# A minibinder against a Flavobacteriia RNA-binding protein

The starting design is a 69-residue minibinder that lays two helices and their connecting loop across a mostly helical surface of an RNA-binding protein from Flavobacteriia. The target sequence may be a single domain of that protein. All structures and binding outcomes here are computed, not measured.

Target: MTEALNDFKAQNKLQKGFARVDVETAWKEVMGNGIMTYTTQIKYSGTTLFISLSSSVLREELLYGRTKIMENLNKHLGSDMIEKLVLR

Starting design: MSAREERLVREEETVLNLMGSFRMPGVTPRDRRAAVERQLRRARREGLDARAVRRRLEAILREVDAALA

Binder helix 1 covers target M31, I35, Y38, V57 and L58. The loop reaches target E29, V30, K68 and N72, and helix 2 faces target E60, E61 and Y64. Each variant is built on and compared with the reference, the best design so far, initially the starting design. All substitutions are in the binder.

## The helical faces and connecting loop

The first variant combines T to I at position 14 with M to F at position 24. Binder T14 rests against target G34, I35, Y38 and L58, and loop residue M24 against target K68 and I69. The variant is predicted to bind far worse. It has no reliable bound pose; either larger side chain might crowd its site.

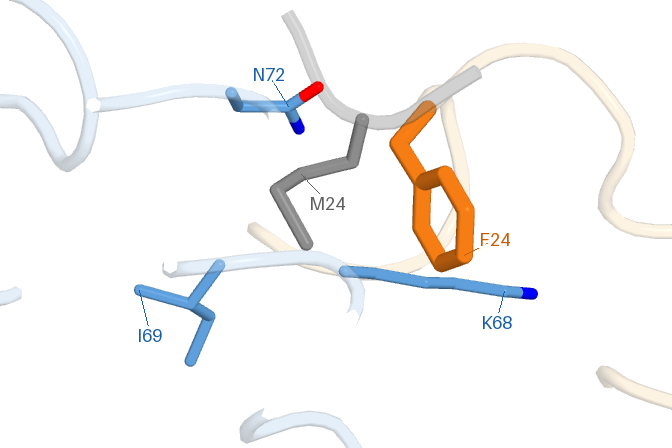
M to F at position 24, overlaid on the reference pose, with the old side chain gray, the new one orange and target K68, I69 and N72 blue. In every panel, a dashed line is a polar contact in that particular model; the description keeps to bonds found in a majority of the models.

R to P at position 42 replaces a helix 2 arginine that touches target V57 and forms salt bridges with target E60 and E61. This is predicted to diminish binding sharply, and the binder's placement becomes uncertain. Proline removes the positive charge and probably distorts the helix as well.

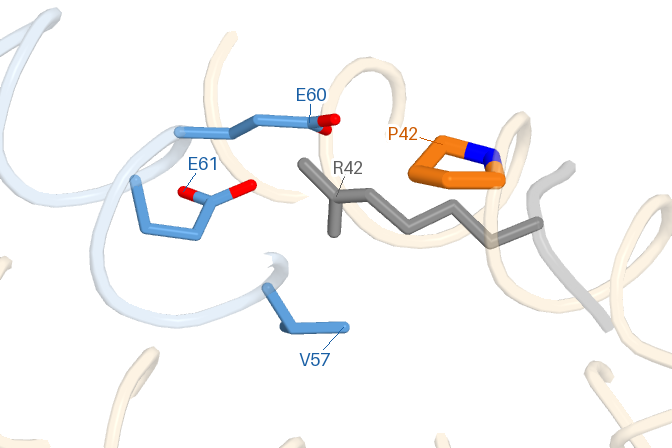
R to P at position 42, overlaid on the reference pose beside target V57, E60 and E61.

In helix 1, E to W at position 11 changes a residue that lies against target Y38 and V57 and hydrogen-bonds to target S55. The variant is predicted to bind much worse. No dependable pose emerges, perhaps because the indole fits poorly where a slender, polar side chain sat.

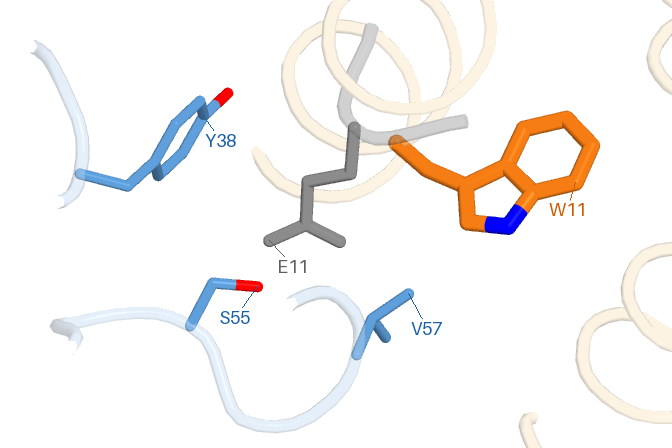
E to W at position 11, overlaid on the reference pose beside target Y38, S55 and V57.

L to V at position 18 shortens a helix 1 side chain that meets target M31 and I35. The substitution is predicted to diminish binding. Valine keeps target I35 but loses M31, suggesting that leucine's reach matters. Elsewhere, binder V15 gains target L58, and binder R42 loses its packing against target E61.

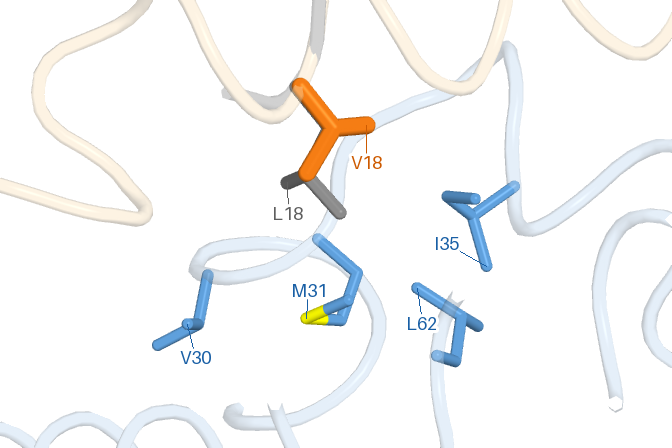
L to V at position 18, with target V30, M31, I35 and L62.

R to F at position 23 alters a loop residue that contacts target E29 and V30 and hydrogen-bonds to the E29 backbone. A large loss of binding is predicted. Phenylalanine retains target V30 and a main-chain hydrogen bond to target N72, but loses E29. The ring's lack of a hydrogen-bond donor is a likely cause.

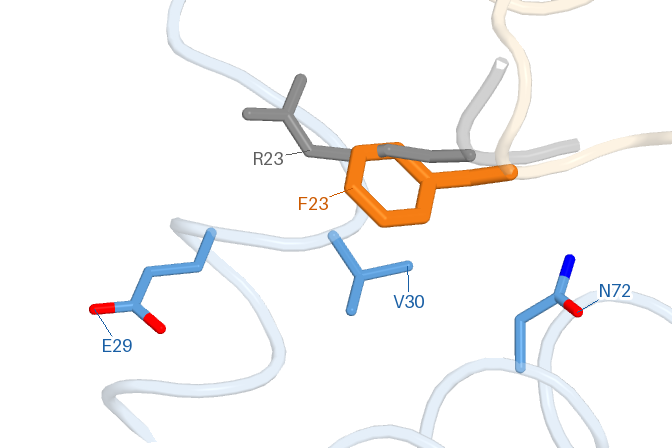
R to F at position 23, with target E29, V30 and N72.

The next variant pairs E to Q at position 11, beside target Y38, S55 and V57, with V to D at position 27, a loop site grazing target K68. It is predicted to bind far worse. Q11 keeps target Y38 and S55 but loses V57, and D27 finds no lasting partner. Binder R23 releases target E29 and V30, while binder F22 picks up target V30 and M31. The loop seems to rearrange, though neither substitution can be blamed alone.

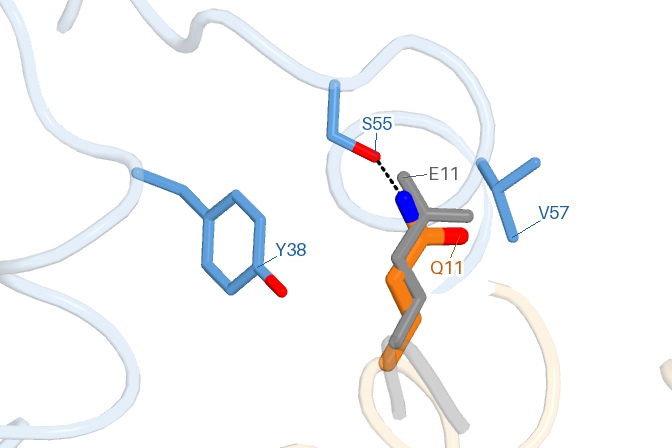
E to Q at position 11, with target Y38, S55 and V57.

T to L at position 14, in the patch around target G34 and I35, comes with R to M at position 38. Binder R38, in helix 2, forms a salt bridge with target E61 and leans on target Y64. Together they are predicted to diminish binding greatly, leaving no trustworthy pose. Added bulk and lost charge are both plausible causes.

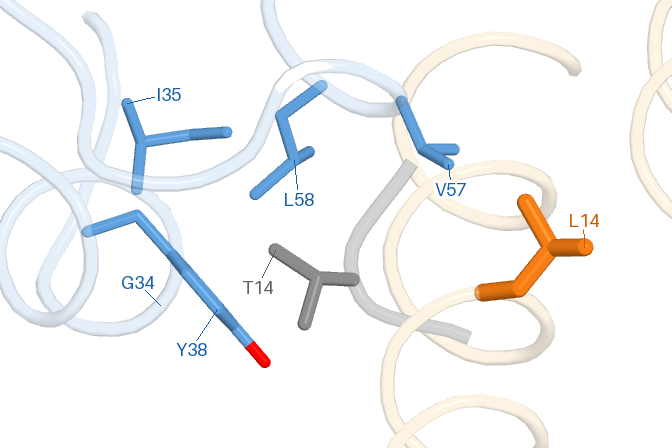
T to L at position 14, overlaid on the reference pose beside target G34, I35, Y38, V57 and L58.

R to M at position 7 accompanies E to K at position 11. Binder R7 only brushes target S54 and S55, while E11 engages target Y38, S55 and V57. The pair is predicted to bind far worse, and its contacts cannot be read reliably. Lysine cannot accept a hydrogen bond as glutamate can, which may contribute.

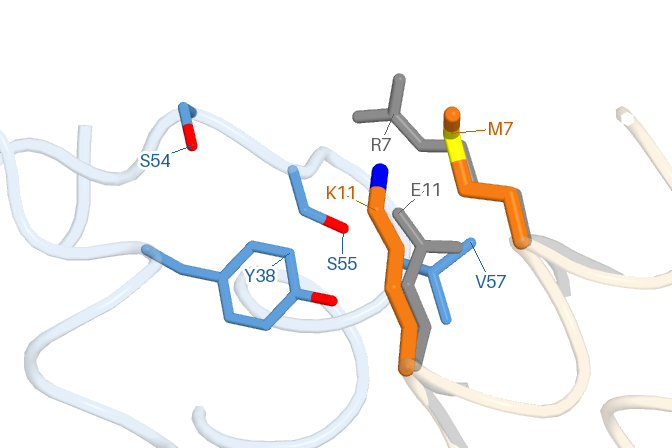
E to K at position 11 and R to M at position 7, overlaid on the reference pose beside target Y38, S54, S55 and V57.

D to N at position 31 neutralizes the helix 2 residue that forms a salt bridge with target K68. This is predicted to diminish binding severely. N31 holds no steady contact, binder R23 again leaves target E29 and V30, and binder F22 meets target N72. The charge pair may help position the neighboring loop.

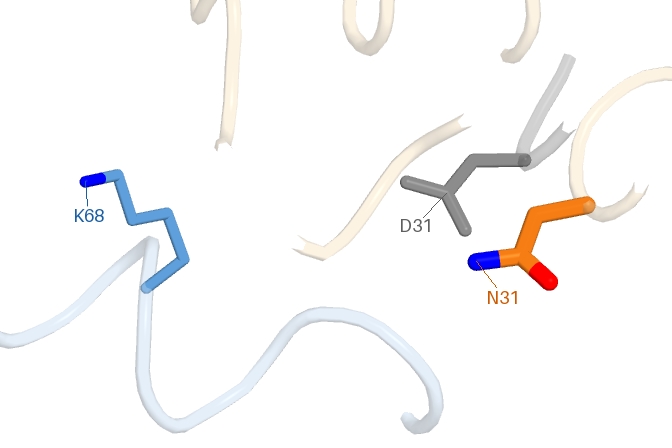
D to N at position 31, with target K68.

R to W at position 23 and R to V at position 38 replace the arginines that meet target E29 and V30, and target E61 and Y64, respectively. The variant is predicted to bind much worse. Its pose is unresolved, but neither new side chain seems likely to reproduce arginine's polar contacts.

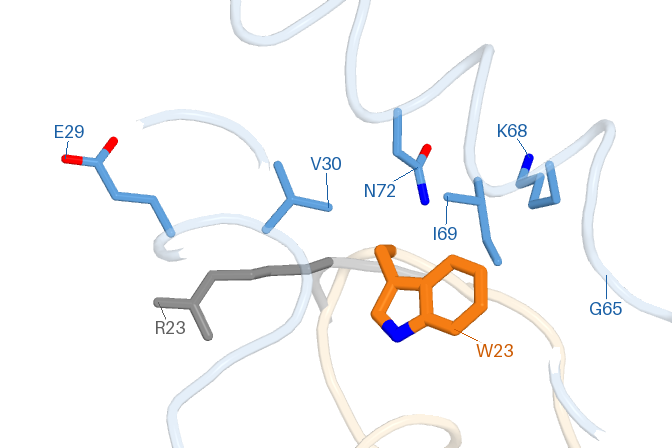
R to W at position 23, with target E29, V30, G65, K68, I69 and N72.

T to L at position 14 now appears alone, at the site bordered by target G34, I35, Y38 and L58. It is predicted to bind far worse, with no credible pose. This substitution is therefore damaging even with binder R38 intact. Along with the isoleucine variant, it suggests a snug site better suited to small, polar threonine.

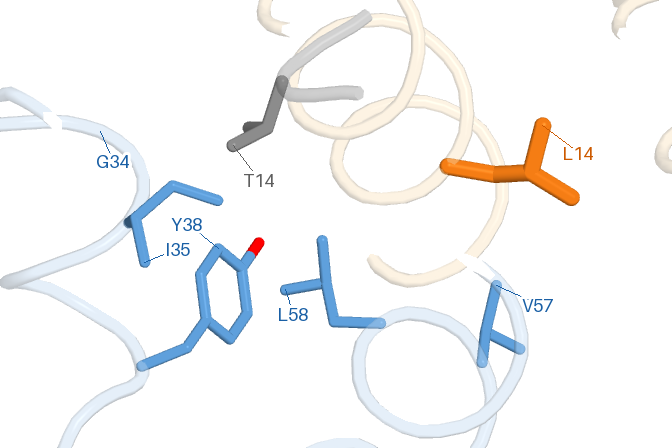
T to L at position 14 alone, overlaid on the reference pose beside target G34, I35, Y38, V57 and L58.

## The loop and helix 2

F to Y at position 22, in the loop, is combined with L to V at position 40, in helix 2. Neither original residue touches the target consistently. The variant is predicted to bind better and becomes the reference. The new residues also lack steady contacts, although binder E11 and V15 now reach target L58. A subtle shift in seating is possible, but the contacts do not show how it would arise or which substitution matters.

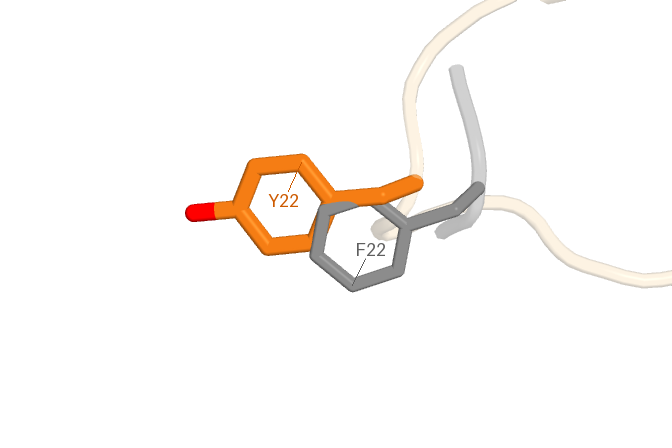
F to Y at position 22, with no target residue near enough to draw.

P to A at position 29 changes a residue early in helix 2 that has no regular target partner. It is predicted to boost binding and is carried forward with Y22 and V40. Alanine makes no steady contact either, so the contacts leave this gain unexplained.

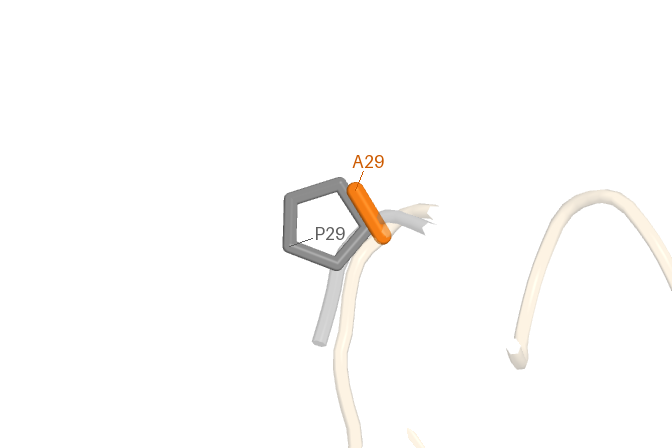
P to A at position 29, with no target residue near enough to draw.

R to E at position 38 reverses the charge of the residue contacting target E61 and Y64. The variant is predicted to bind far worse than the updated reference. It cannot be placed with confidence; losing the salt bridge and facing target E61 with another carboxylate is a likely reason.

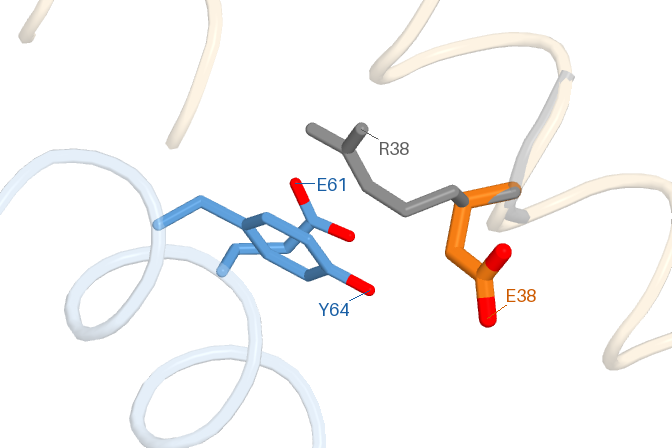
R to E at position 38, overlaid on the reference pose beside target E61 and Y64.

## Around target V57 and E61

R to M at position 10 is paired with E to H at position 11. Binder R10 skims target Y38, and E11 now contacts target Y38, S55, V57 and L58. The combination is predicted to diminish binding steeply and gives no dependable pose. Every variant replacing E11 fares poorly, suggesting that glutamate's shape and charge suit the site, though only tryptophan is tested alone.

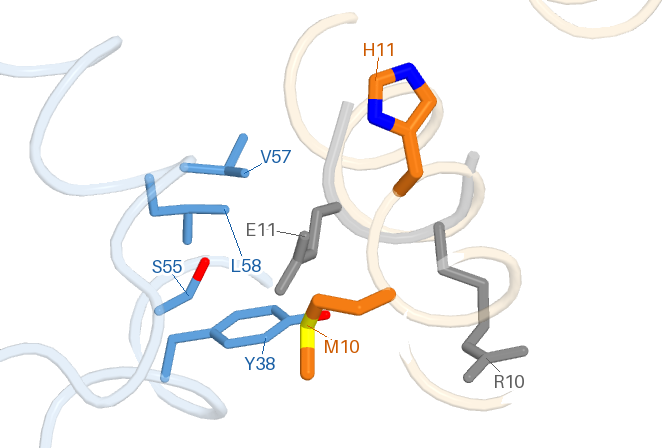
E to H at position 11 and R to M at position 10, overlaid on the reference pose beside target Y38, S55, V57 and L58.

A to N at position 35 enlarges a helix 2 residue in marginal contact with target E61. The variant is predicted to bind much worse. With no reliable pose, the cause is unclear, but there may be little room for more than a methyl group.

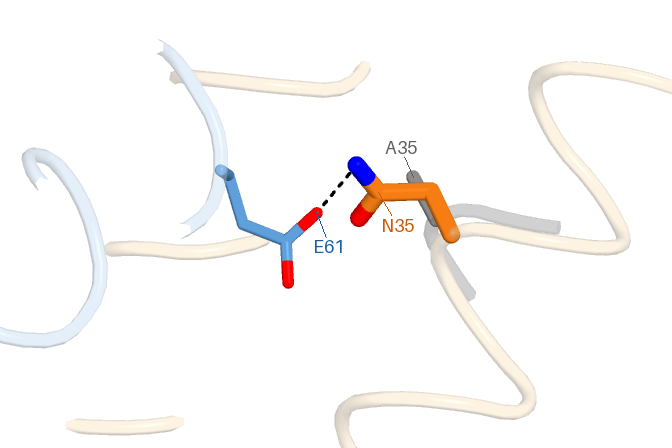
A to N at position 35, overlaid on the reference pose beside target E61.

E to M at position 12 replaces a helix 1 glutamate lying near target E61. This is predicted to boost binding, and the variant becomes the reference. Binder M12 and L8 now rest on target V57, binder E11 packs against target S55, and binder Q39 hydrogen-bonds to target E60. Binder R42 gives up its packing and salt bridge with target E61. Relief of like-charge repulsion and better cover of target V57 probably outweigh that loss.

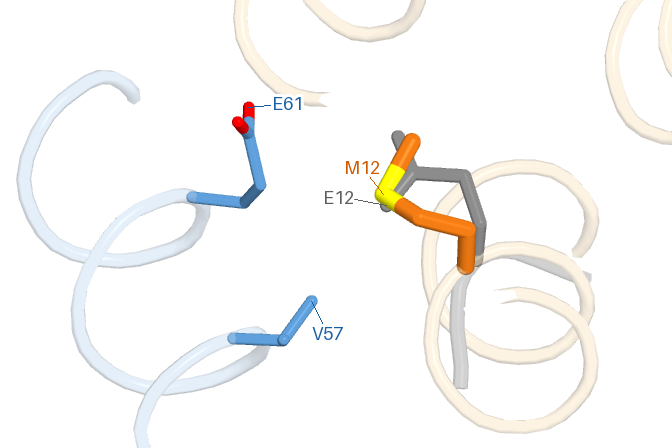
E to M at position 12, with target V57 and E61.

## The whole interface

The best design carries E to M at position 12, F to Y at position 22, P to A at position 29 and L to V at position 40. It is predicted to bind far better than the start, with a confidently modelled interface.

Final design: MSAREERLVREMETVLNLMGSYRMPGVTARDRRAAVERQVRRARREGLDARAVRRRLEAILREVDAALA

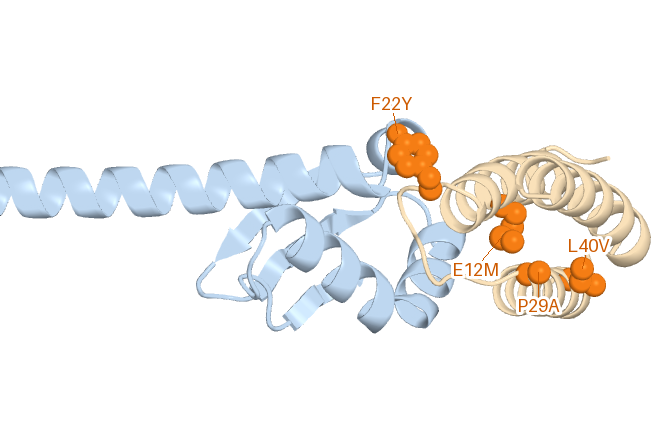
The final complex, with the target pale blue, the binder pale orange and side chains that differ from the start as orange spheres.

On helix 1, the predictions favor a close, largely nonpolar fit: small T14 against target G34, I35 and Y38, L18 long enough to reach target M31, and uncharged M12 beside L8 on target V57. Glutamate is preferred at binder position 11, where it combines packing with a hydrogen bond to target S55.

In the loop, they favor a hydrogen-bond donor, R23, at the backbone of target E29 and V30, with M24 lying on target K68, I69 and N72. On helix 2, they favor positive or polar side chains, R38, Q39 and R42, facing target E60 and E61. Binder D31 is preferred to asparagine, although its salt bridge with target K68 is not among the final contacts.

The predictions argue against extra bulk at binder positions 14 and 35, aromatic rings at 11 and 23, proline at 29 or 42, and negative charge at 12 or 38, next to the target's acidic patch.